# Mutating a nanobody against a GyrI-like domain protein

The target is a GyrI-like domain-containing protein from Miniimonas.

Target sequence: MPETVPSHDPPRTAAQRGRPMTLEIPEEPRRTVAWVTLEEVPTAVVRYEGATMATVGQAFDGAFPAVMQALEQAGLTFDVPALAVYHGDPQATFDLEVGCTLREPLPEEVTVGELVVRPSHLAAGEYATLSHLGSYDGLGASWQTLVEDVRGGGAETEPRWLEVYVSDPTSTAPEDLRTDLFVQVVVTDTV

Starting nanobody, numbered straight along the chain: QVQLQESGGGLVQAGGSLRLSCAASGTTLEFYNVGWYRQAPGKEREFVATIFFLGITNYADSVKGRFTISRDNAKNTVYLQMNSLKPEDTAVYYCAVSKNYFSTREEDFDYWGQGTQVTVSS

Co-folded model of the target and the binder:
Amino acid sequence: MPETVPSHDPPRTAAQRGRPMTLEIPEEPRRTVAWVTLEEVPTAVVRYEGATMATVGQAFDGAFPAVMQALEQAGLTFDVPALAVYHGDPQATFDLEVGCTLREPLPEEVTVGELVVRPSHLAAGEYATLSHLGSYDGLGASWQTLVEDVRGGGAETEPRWLEVYVSDPTSTAPEDLRTDLFVQVVVTDTV
Amino acid sequence: QVQLQESGGGLVQAGGSLRLSCAASGTTLEFYNVGWYRQAPGKEREFVATIFFLGITNYADSVKGRFTISRDNAKNTVYLQMNSLKPEDTAVYYCAVSKNYFSTREEDFDYWGQGTQVTVSS
Repeated sequence: MPETVPSHDPPRTAAQRGRPMTLEIPEEPRRTVAWVTLEEVPTAVVRYEGATMATVGQAFDGAFPAVMQALEQAGLTFDVPALAVYHGDPQATFDLEVGCTLREPLPEEVTVGELVVRPSHLAAGEYATLSHLGSYDGLGASWQTLVEDVRGGGAETEPRWLEVYVSDPTSTAPEDLRTDLFVQVVVTDTV
Repeated sequence: QVQLQESGGGLVQAGGSLRLSCAASGTTLEFYNVGWYRQAPGKEREFVATIFFLGITNYADSVKGRFTISRDNAKNTVYLQMNSLKPEDTAVYYCAVSKNYFSTREEDFDYWGQGTQVTVSS
């Protein structure tokens, strides 16, 4: 196969030409916006609607432990242990999924107490990402930085937003927290 | 310096509609939790609705199905559309912004508007 001629390539992030990959959380935080290409990634999640939306504290107290118990029952292990997926689409049947990624799909729902742990997935596609360092009070500013970078580069965001809770707030001081942010993106033509 | 300006209040007959606006300067509302609270005479301030960062909404049970919160990011403005108004909706309505976007509790909101009066006559 002839190699592509890169001199007239469309605008690119580092990830646009890479192979799709699973969700990876680097040891070093991403202090500048990066792009990654994800394959479809299986997840195990608890779902919440807007009126019943979980807080991060409630997720660590209830949802994540329930997910871990469901994985143990199914003989599975997590890949990325703690994340939230937010849906801004008013047509969705749920607004929030809270759980973990997997290397293999959860085969069926598992009831843990009053919670139902369900098989789900992260959509395959292009994502822009940035690490947020510090308390959750600053998350809005980091989301703004990420979204404005995507828009400034000639792309649009999809209403699919991920927060990966790299640090556990129950054992980490607020100023020492790390939360990695991802947003699904679509590159539009900039003719 | 974050500043919030409510508008759109007034006098309306029961069954009518109003749309409140909350315009912000000094911050970009798209990326924060924005709430509407109200206070009737002689009562504690109460939650009405929030629109979370990312567009997720939450409503007090007393207003579900009648009120709709929305955001226009180009205008840096949040709206509260109030339909099927009742005399019980009479209150001063406040817009508030929280930088802690995981909370709907009143004490977690850092910036408040001056309020706009809504009066619903029978």

Structures and binding effects alike are computed here, not measured: plausible, but still only predictions.

## The second and first binding loops

Q: Leu54 sits in the nanobody's second binding loop (CDR2), where it rests against the target's Tyr86 and Trp161, two aromatic residues on strands. Does Leu54→Ile weaken or strengthen binding to the target?

A: It is predicted to weaken it, so the starting design remains the running best. The model gives no reliable placement for this mutant, and its new contacts can't be read. Leucine and isoleucine are equally greasy and equal in size, so the difference probably lies in shape: isoleucine branches closer to the backbone and may fit less well between the two rings.

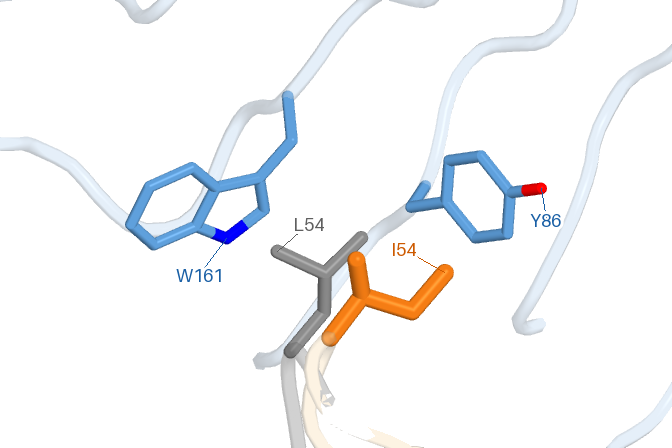
Close-up of Leu54→Ile laid onto the earlier design's pose, with the old side chain in gray, the new one in orange and the target's Tyr86 and Trp161 in blue. Each close-up shows one of several predicted models, with close polar atoms joined by dashes; a bond that most other predictions lack is treated as absent in the text.

Q: Phe31 belongs to the first binding loop (CDR1). Its ring lies against the target's Gly140, Trp143, Gln144 and Val147, all on one helix. Does Phe31→Leu make the binder–target association less stable?

A: Yes, the association is predicted to become much less stable, and the running best is unchanged. No dependable pose comes out for the mutant. Leucine is still greasy but has no aromatic ring, so a likely reason is the loss of a flat, broad surface beside Trp143 and its neighbours.

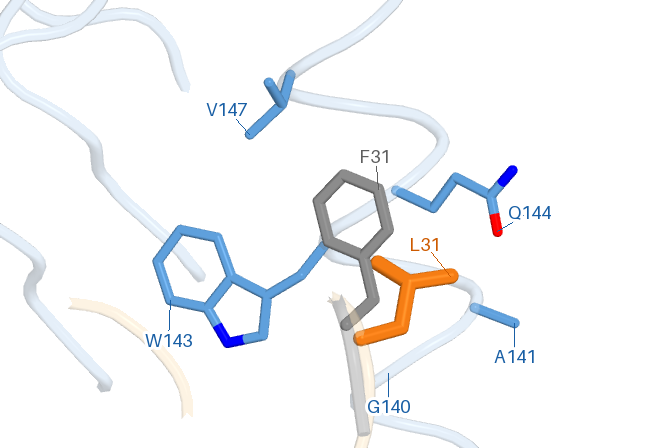
Close-up of Phe31→Leu laid onto the earlier design's pose, with the target's Gly140, Ala141, Trp143, Gln144 and Val147.

Q: The same Phe31, with the same four helix neighbours, can also be cut back to a single methyl group. Can Phe31→Ala be regarded as beneficial for engagement of the target?

A: No, it is predicted to be strongly detrimental, and the starting design still leads. Again the model can't settle on where the mutant sits. Alanine is far too small to cover what phenylalanine covers, which probably leaves the helix surface poorly filled.

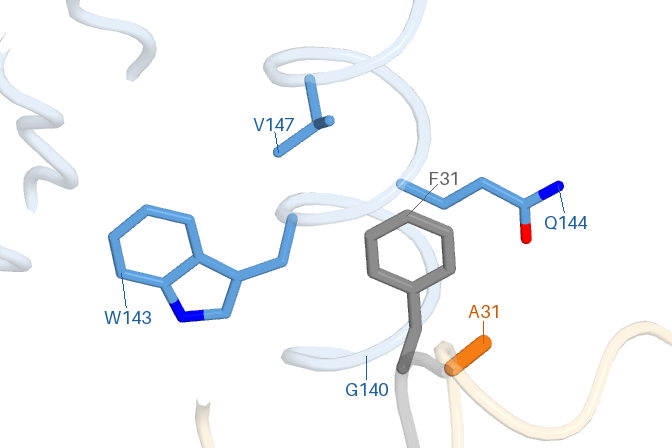
Close-up of Phe31→Ala laid onto the earlier design's pose, with the target's Gly140, Trp143, Gln144 and Val147.

Q: Asn58, towards the end of CDR2, makes only marginal contact with the target's Gly50 and Ala51. Does Asn58→Trp weaken or strengthen binding to the target?

A: The prediction is that it weakens binding, and the mutant is set aside. Its modelled position is too uncertain to yield contacts. Tryptophan is much larger than asparagine, so crowding near this part of the target is a reasonable guess, though not one the model can confirm.

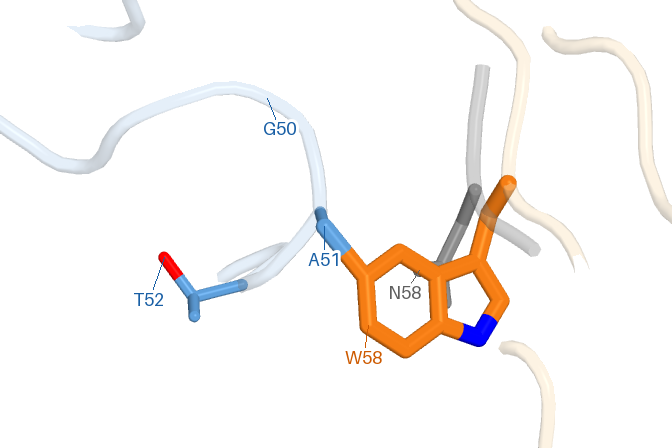
Close-up of Asn58→Trp, with the target's Gly50, Ala51 and Thr52.

## The third binding loop

Q: Asn100 lies in the third binding loop (CDR3) and only grazes Asp137, an acidic residue on the target's helix. Does Asn100→Lys make the binder–target association less stable?

A: No, the association is predicted to become more stable, and this mutant becomes the running best. Lys100 now lies against Asp137, and the binder's Thr104 gains a contact with the target's Ala54. The likely reason is charge: a positive side chain suits a negative neighbour better than a neutral one does.

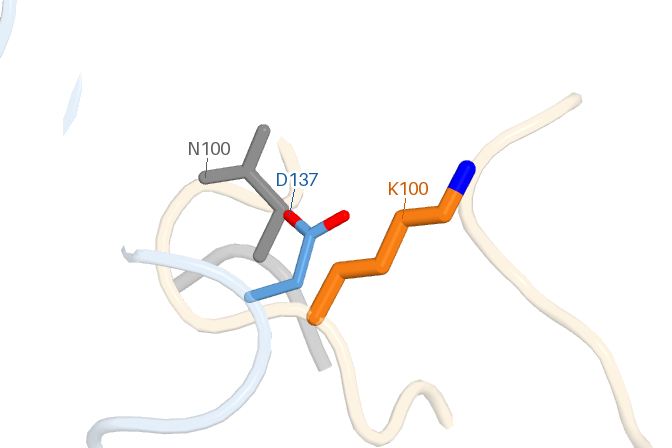
Close-up of Asn100→Lys, with the target's Asp137.

Q: Next door, Tyr101 touches the target's Leu139, Gly140, Trp143 and Glu163, and also hydrogen-bonds to Glu163. Can Tyr101→Asn be regarded as beneficial for engagement of the target?

A: No, it is predicted to be severely detrimental, so the design with Lys100 is kept. The mutant has no pose firm enough to interpret. Asparagine is polar but small and has no ring, so it probably can't replace the broad contact that tyrosine makes.

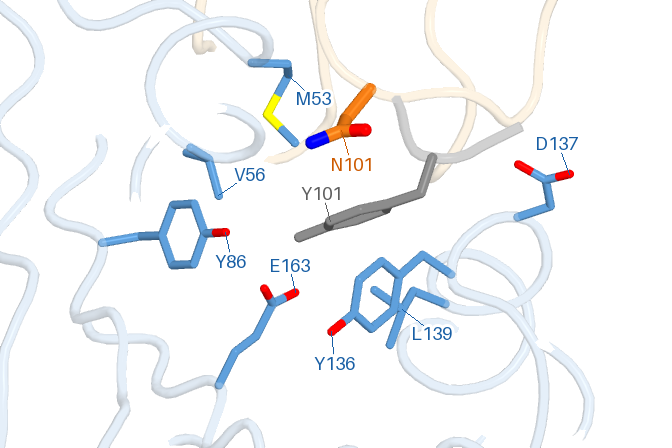
Close-up of Tyr101→Asn laid onto the earlier design's pose, with the target's Met53, Val56, Tyr86, Tyr136, Asp137, Leu139 and Glu163.

## The second loop, along its length

Q: Ile56, in CDR2, rests on the target's Met53 and Tyr86. Does Ile56→Leu weaken or strengthen binding to the target?

A: It is predicted to strengthen it, and Leu56 is carried forward in the new running best. Leu56 keeps Tyr86, gives up Met53 and picks up Asp95. Elsewhere, the binder's Tyr32 gains contact with Gly140 and a hydrogen bond to Gln144, and Tyr101 forms a backbone-to-backbone hydrogen bond with Asp137, while Phe102 loses Val56. Since the two side chains are equally greasy, the gain may come from a better fit in shape that lets the other loops settle.

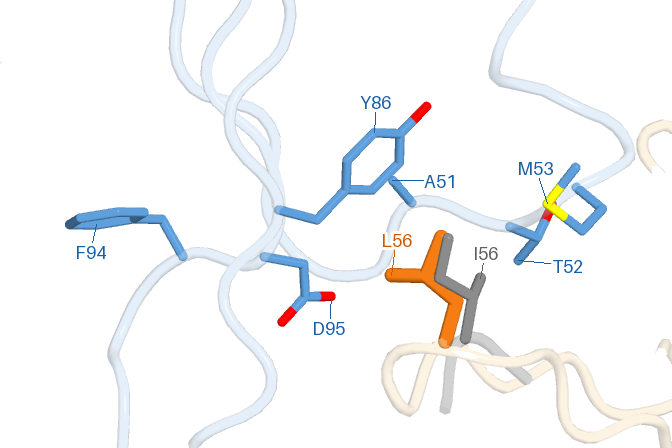
Close-up of Ile56→Leu, with the target's Ala51, Thr52, Met53, Tyr86, Phe94 and Asp95.

Q: Phe52, also in CDR2, has one target neighbour, Met53. Does Phe52→Val make the binder–target association less stable?

A: Yes, the association is predicted to become less stable, and the running best stands. Val52 still reaches Met53, but other contacts disappear: Tyr32 with Gly140, the backbone bond between Tyr101 and Asp137, and Thr104 with Ala54. Valine is smaller and lacks the ring, so it probably supports the surrounding loops less well.

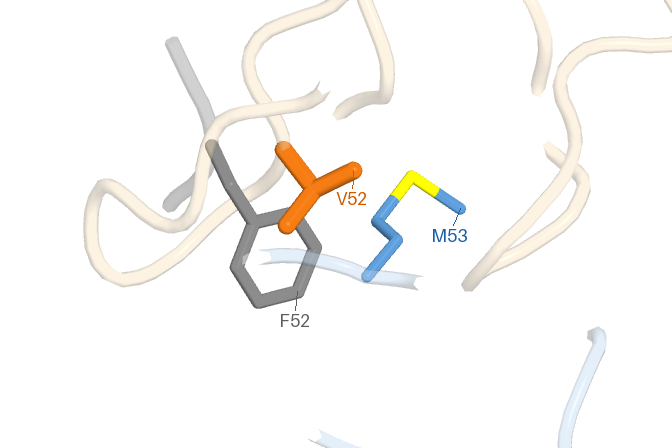
Close-up of Phe52→Val, with the target's Met53.

Q: Two mutations now arrive together. Leu54 touches the target's Tyr86 and Trp161, and Asn58 touches Thr52. Can Leu54→Pro + Asn58→Asp be regarded as beneficial for engagement of the target?

A: Yes, the pair is predicted to be highly beneficial, and both mutations pass into the new running best. Yet Pro54 and Asp58 keep the direct neighbours of the residues they replace, and Thr104 loses Ala54, so the contacts don't explain the gain. Proline's stiffness may help hold the loop in shape, but this mutant can't show how the credit divides between the two.

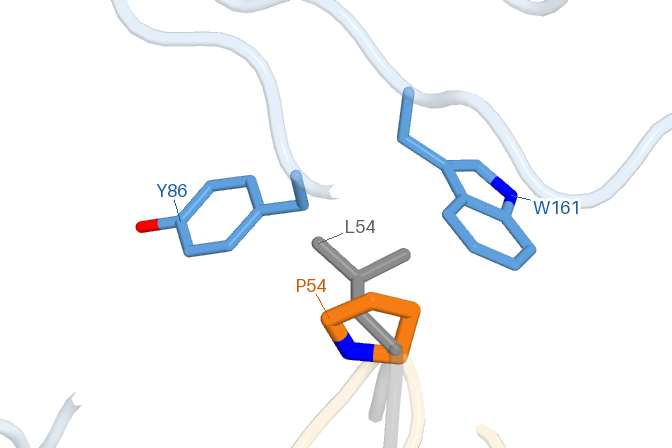
Close-up of Leu54→Pro, with the target's Tyr86 and Trp161.

## The third and second loops in turn

Q: Lys99, in CDR3, lies just within reach of the target's Asp137. Does Lys99→Glu weaken or strengthen binding to the target?

A: It is predicted to weaken it, and the running best keeps Lys99. Glu99 is no closer to Asp137 than the lysine was. Leu56 gains Ala51, but Tyr32 loses Gly140, and Tyr101 loses its hydrogen bonds to Trp143 and Glu163. Putting a negative charge near the acidic Asp137 probably causes repulsion, the reverse of what a lysine offers there.

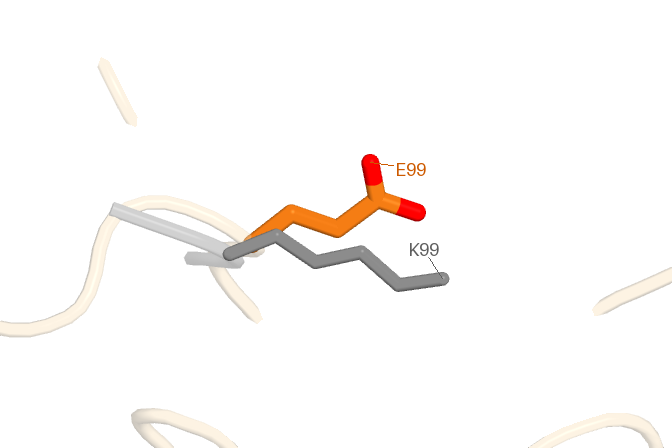
Close-up of Lys99→Glu, where no target residue is close enough to be drawn.

Q: In the running best, Tyr101 touches the target's Asp137, Leu139, Gly140, Trp143 and Glu163, hydrogen-bonds to Trp143 and Glu163, and pairs backbone to backbone with Asp137. Does Tyr101→Arg make the binder–target association less stable?

A: Yes, the association is predicted to become less stable, and Tyr101 stays. Arg101 does form a salt bridge with Glu163 and a hydrogen bond to Tyr86. Around it, Thr28 bonds to Gln144, Phe31 regains Gly140, and Lys100 forms a salt bridge with Asp137, while Phe102 loses Tyr136. These new polar links probably don't repay the loss of the aromatic ring and its wide contact.

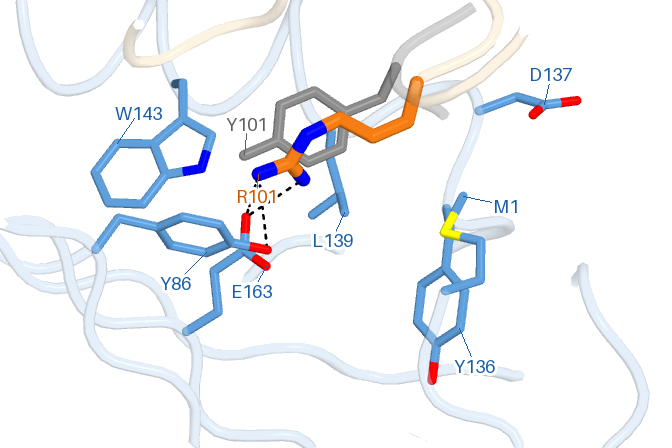
Close-up of Tyr101→Arg, with the target's Met1, Tyr86, Tyr136, Asp137, Leu139, Trp143 and Glu163.

Q: Asp58, now part of the running best, rests against the target's Thr52. Can Asp58→Ile be regarded as beneficial for engagement of the target?

A: No, it is predicted to be heavily detrimental, and Asp58 is retained. Ile58 moves to Met53, which Leu56 also reaches, but Phe52 loses that same methionine, and Tyr32 loses both Gly140 and its hydrogen bond to Gln144. Exchanging a charged side chain for a greasy one probably draws it towards Met53 and disturbs its neighbours.

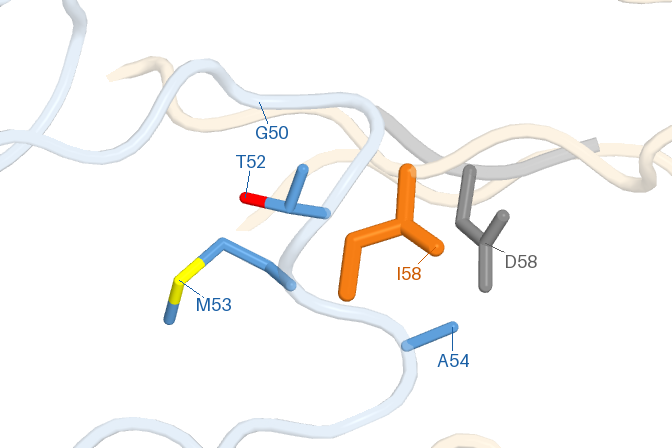
Close-up of Asp58→Ile, with the target's Gly50, Thr52, Met53 and Ala54.

Q: Phe102, in CDR3, lies among the target's Met53, Val56, Tyr136 and Leu139. Does Phe102→Arg weaken or strengthen binding to the target?

A: It is predicted to strengthen it, and the mutant becomes the running best. Arg102 keeps Met53 and gains a hydrogen bond to Tyr86, but gives up the other three neighbours. Leu56 now touches Ala51 and Met53, while Pro54 loses Tyr86. A long, polar side chain that can bond to Tyr86 may suit this spot better than a greasy ring, although the contact list alone doesn't settle it.

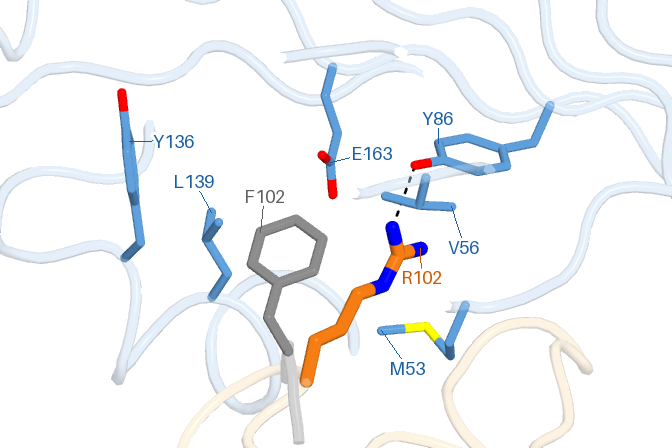
Close-up of Phe102→Arg, with the target's Met53, Val56, Tyr86, Tyr136, Leu139 and Glu163.

Q: Pro54 now touches the target's Phe94 and Trp161. Does Pro54→Thr make the binder–target association less stable?

A: Yes, the association is predicted to become far less stable, so Pro54 remains. The model offers no trustworthy position for the mutant. Threonine is more polar and more flexible than proline, and so probably a poorer partner for two aromatic residues.

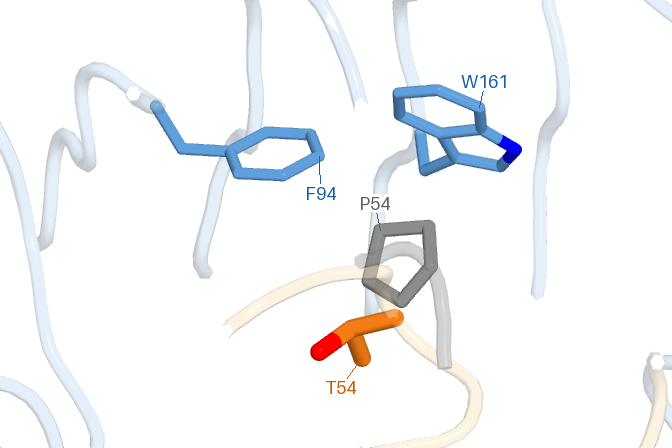
Close-up of Pro54→Thr laid onto the earlier design's pose, with the target's Phe94 and Trp161.

Q: Tyr101→Arg returns, this time beside Arg102. Tyr101 has the same partners as before: Asp137, Leu139, Gly140, Trp143 and Glu163. Can the mutation be regarded as beneficial for engagement of the target in this setting?

A: No, it is predicted to be profoundly detrimental, and Tyr101 is kept. Arg101 again makes a salt bridge with Glu163 and a hydrogen bond to Tyr86, and it holds on to Leu139. Phe31 gains Gly140 and Pro54 gains Tyr86, but Arg102 loses its own bond to Tyr86, Leu56 loses Met53 and Tyr32 loses Ala141. Besides the missing ring, two neighbouring positive charges probably compete for the same tyrosine.

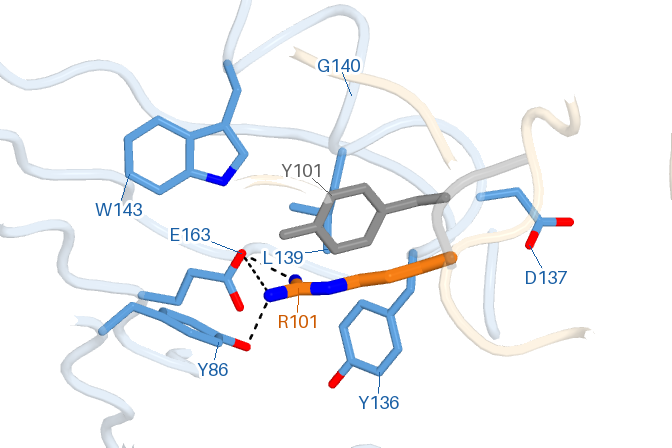
Close-up of Tyr101→Arg in the design carrying Arg102, with the target's Tyr86, Tyr136, Asp137, Leu139, Gly140, Trp143 and Glu163.

## The first loop

Q: Phe31 now lies against the target's Trp143, Gln144 and Val147. Does Phe31→Ser weaken or strengthen binding to the target?

A: It is predicted to weaken it drastically, and the running best keeps its phenylalanine. Where the mutant would sit remains unclear. Serine is small and polar, so it probably can't supply the greasy, ring-shaped cover this helix receives from phenylalanine.

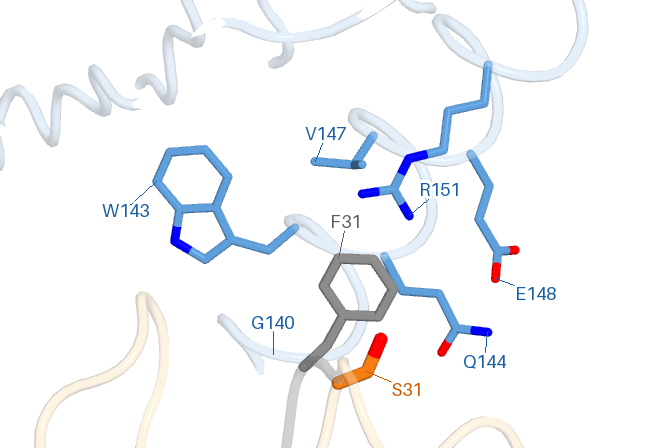
Close-up of Phe31→Ser laid onto the earlier design's pose, with the target's Gly140, Trp143, Gln144, Val147, Glu148 and Arg151.

Q: Its neighbour Tyr32 touches the target's Gly140 and Ala141 and hydrogen-bonds to Gln144. Does Tyr32→Val make the binder–target association less stable?

A: No, stability is predicted to be about the same, and the running best is left as it is. Val32 has no lasting contact with the target. The lost hydrogen bond would suggest a cost, but none is predicted, so Tyr32's contacts may contribute little overall.

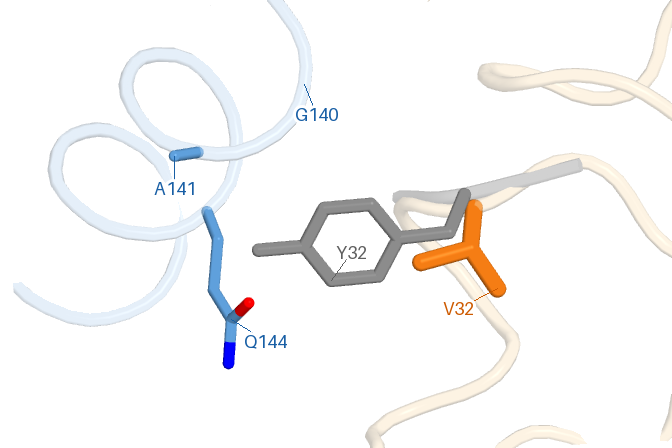
Close-up of Tyr32→Val, with the target's Gly140, Ala141 and Gln144.

Q: Tyr32, with those same partners, can also be exchanged for a small polar residue. Can Tyr32→Asn be regarded as beneficial for engagement of the target?

A: No, it is predicted to be inconsequential, and Tyr32 stays in the running best. Asn32 has no steady target contact either. With a greasy and a polar replacement both coming out level, this position seems tolerant of side-chain character.

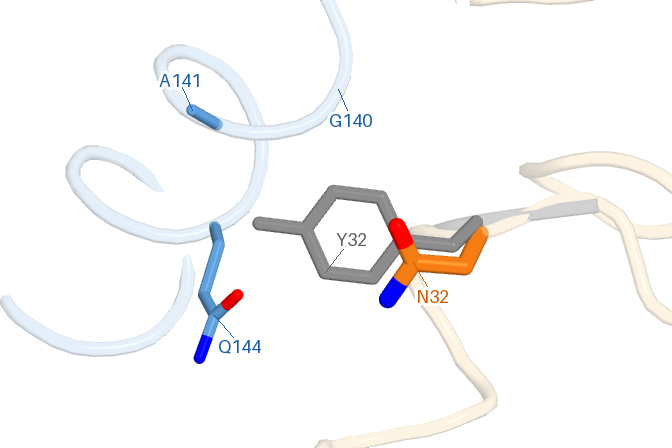
Close-up of Tyr32→Asn, with the target's Gly140, Ala141 and Gln144.

## The whole interface

The overall best is the mutant that gained Phe102→Arg, which also carries Asn100→Lys, Ile56→Leu, Leu54→Pro and Asn58→Asp. It is predicted to bind far better than the starting nanobody.

Final design: QVQLQESGGGLVQAGGSLRLSCAASGTTLEFYNVGWYRQAPGKEREFVATIFFPGLTDYADSVKGRFTISRDNAKNTVYLQMNSLKPEDTAVYYCAVSKKYRSTREEDFDYWGQGTQVTVSS

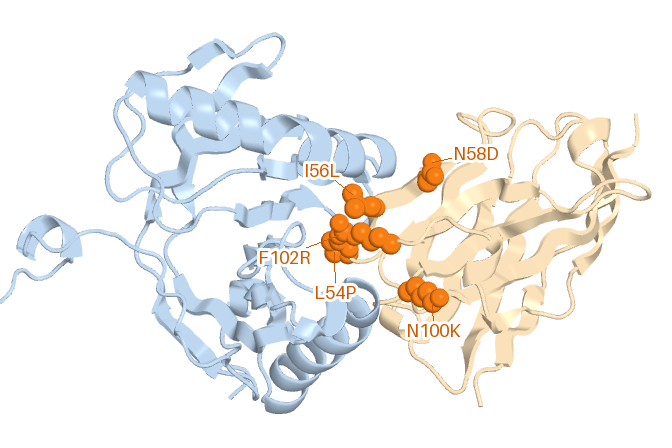
The whole final complex, with the target in pale blue, the binder in pale orange and the side chains that differ from the start as orange spheres.

## What this target wants from a binder

The predictions favor aromatic side chains at two binder positions above all. Phe31 covers the target helix around Trp143, Gln144 and Val147, and leucine, alanine and serine all fall far short there. Tyr101 spans Asp137 to Trp143 and reaches Glu163. Asparagine fails badly in its place, and arginine loses in both settings despite its salt bridge. Phe52, beside Met53, is also preferred to the smaller valine.

Charge matters near the target's Asp137: a lysine at position 100 is favored, and a glutamate at 99 is not. At position 102, arginine is preferred to phenylalanine, perhaps for its link to Tyr86.

In the second loop, leucine is favored over isoleucine at 56. Proline at 54 is favored over threonine, and aspartate at 58 over isoleucine, but these two arrived together, so their separate shares in the large gain remain unknown. Position 32 accepts valine or asparagine without a predicted cost, which makes it a freer place to vary.

What to avoid, on these predictions, is shrinking the aromatic residues at 31, 52 and 101, placing negative charge near Asp137, and putting tryptophan or isoleucine at 58.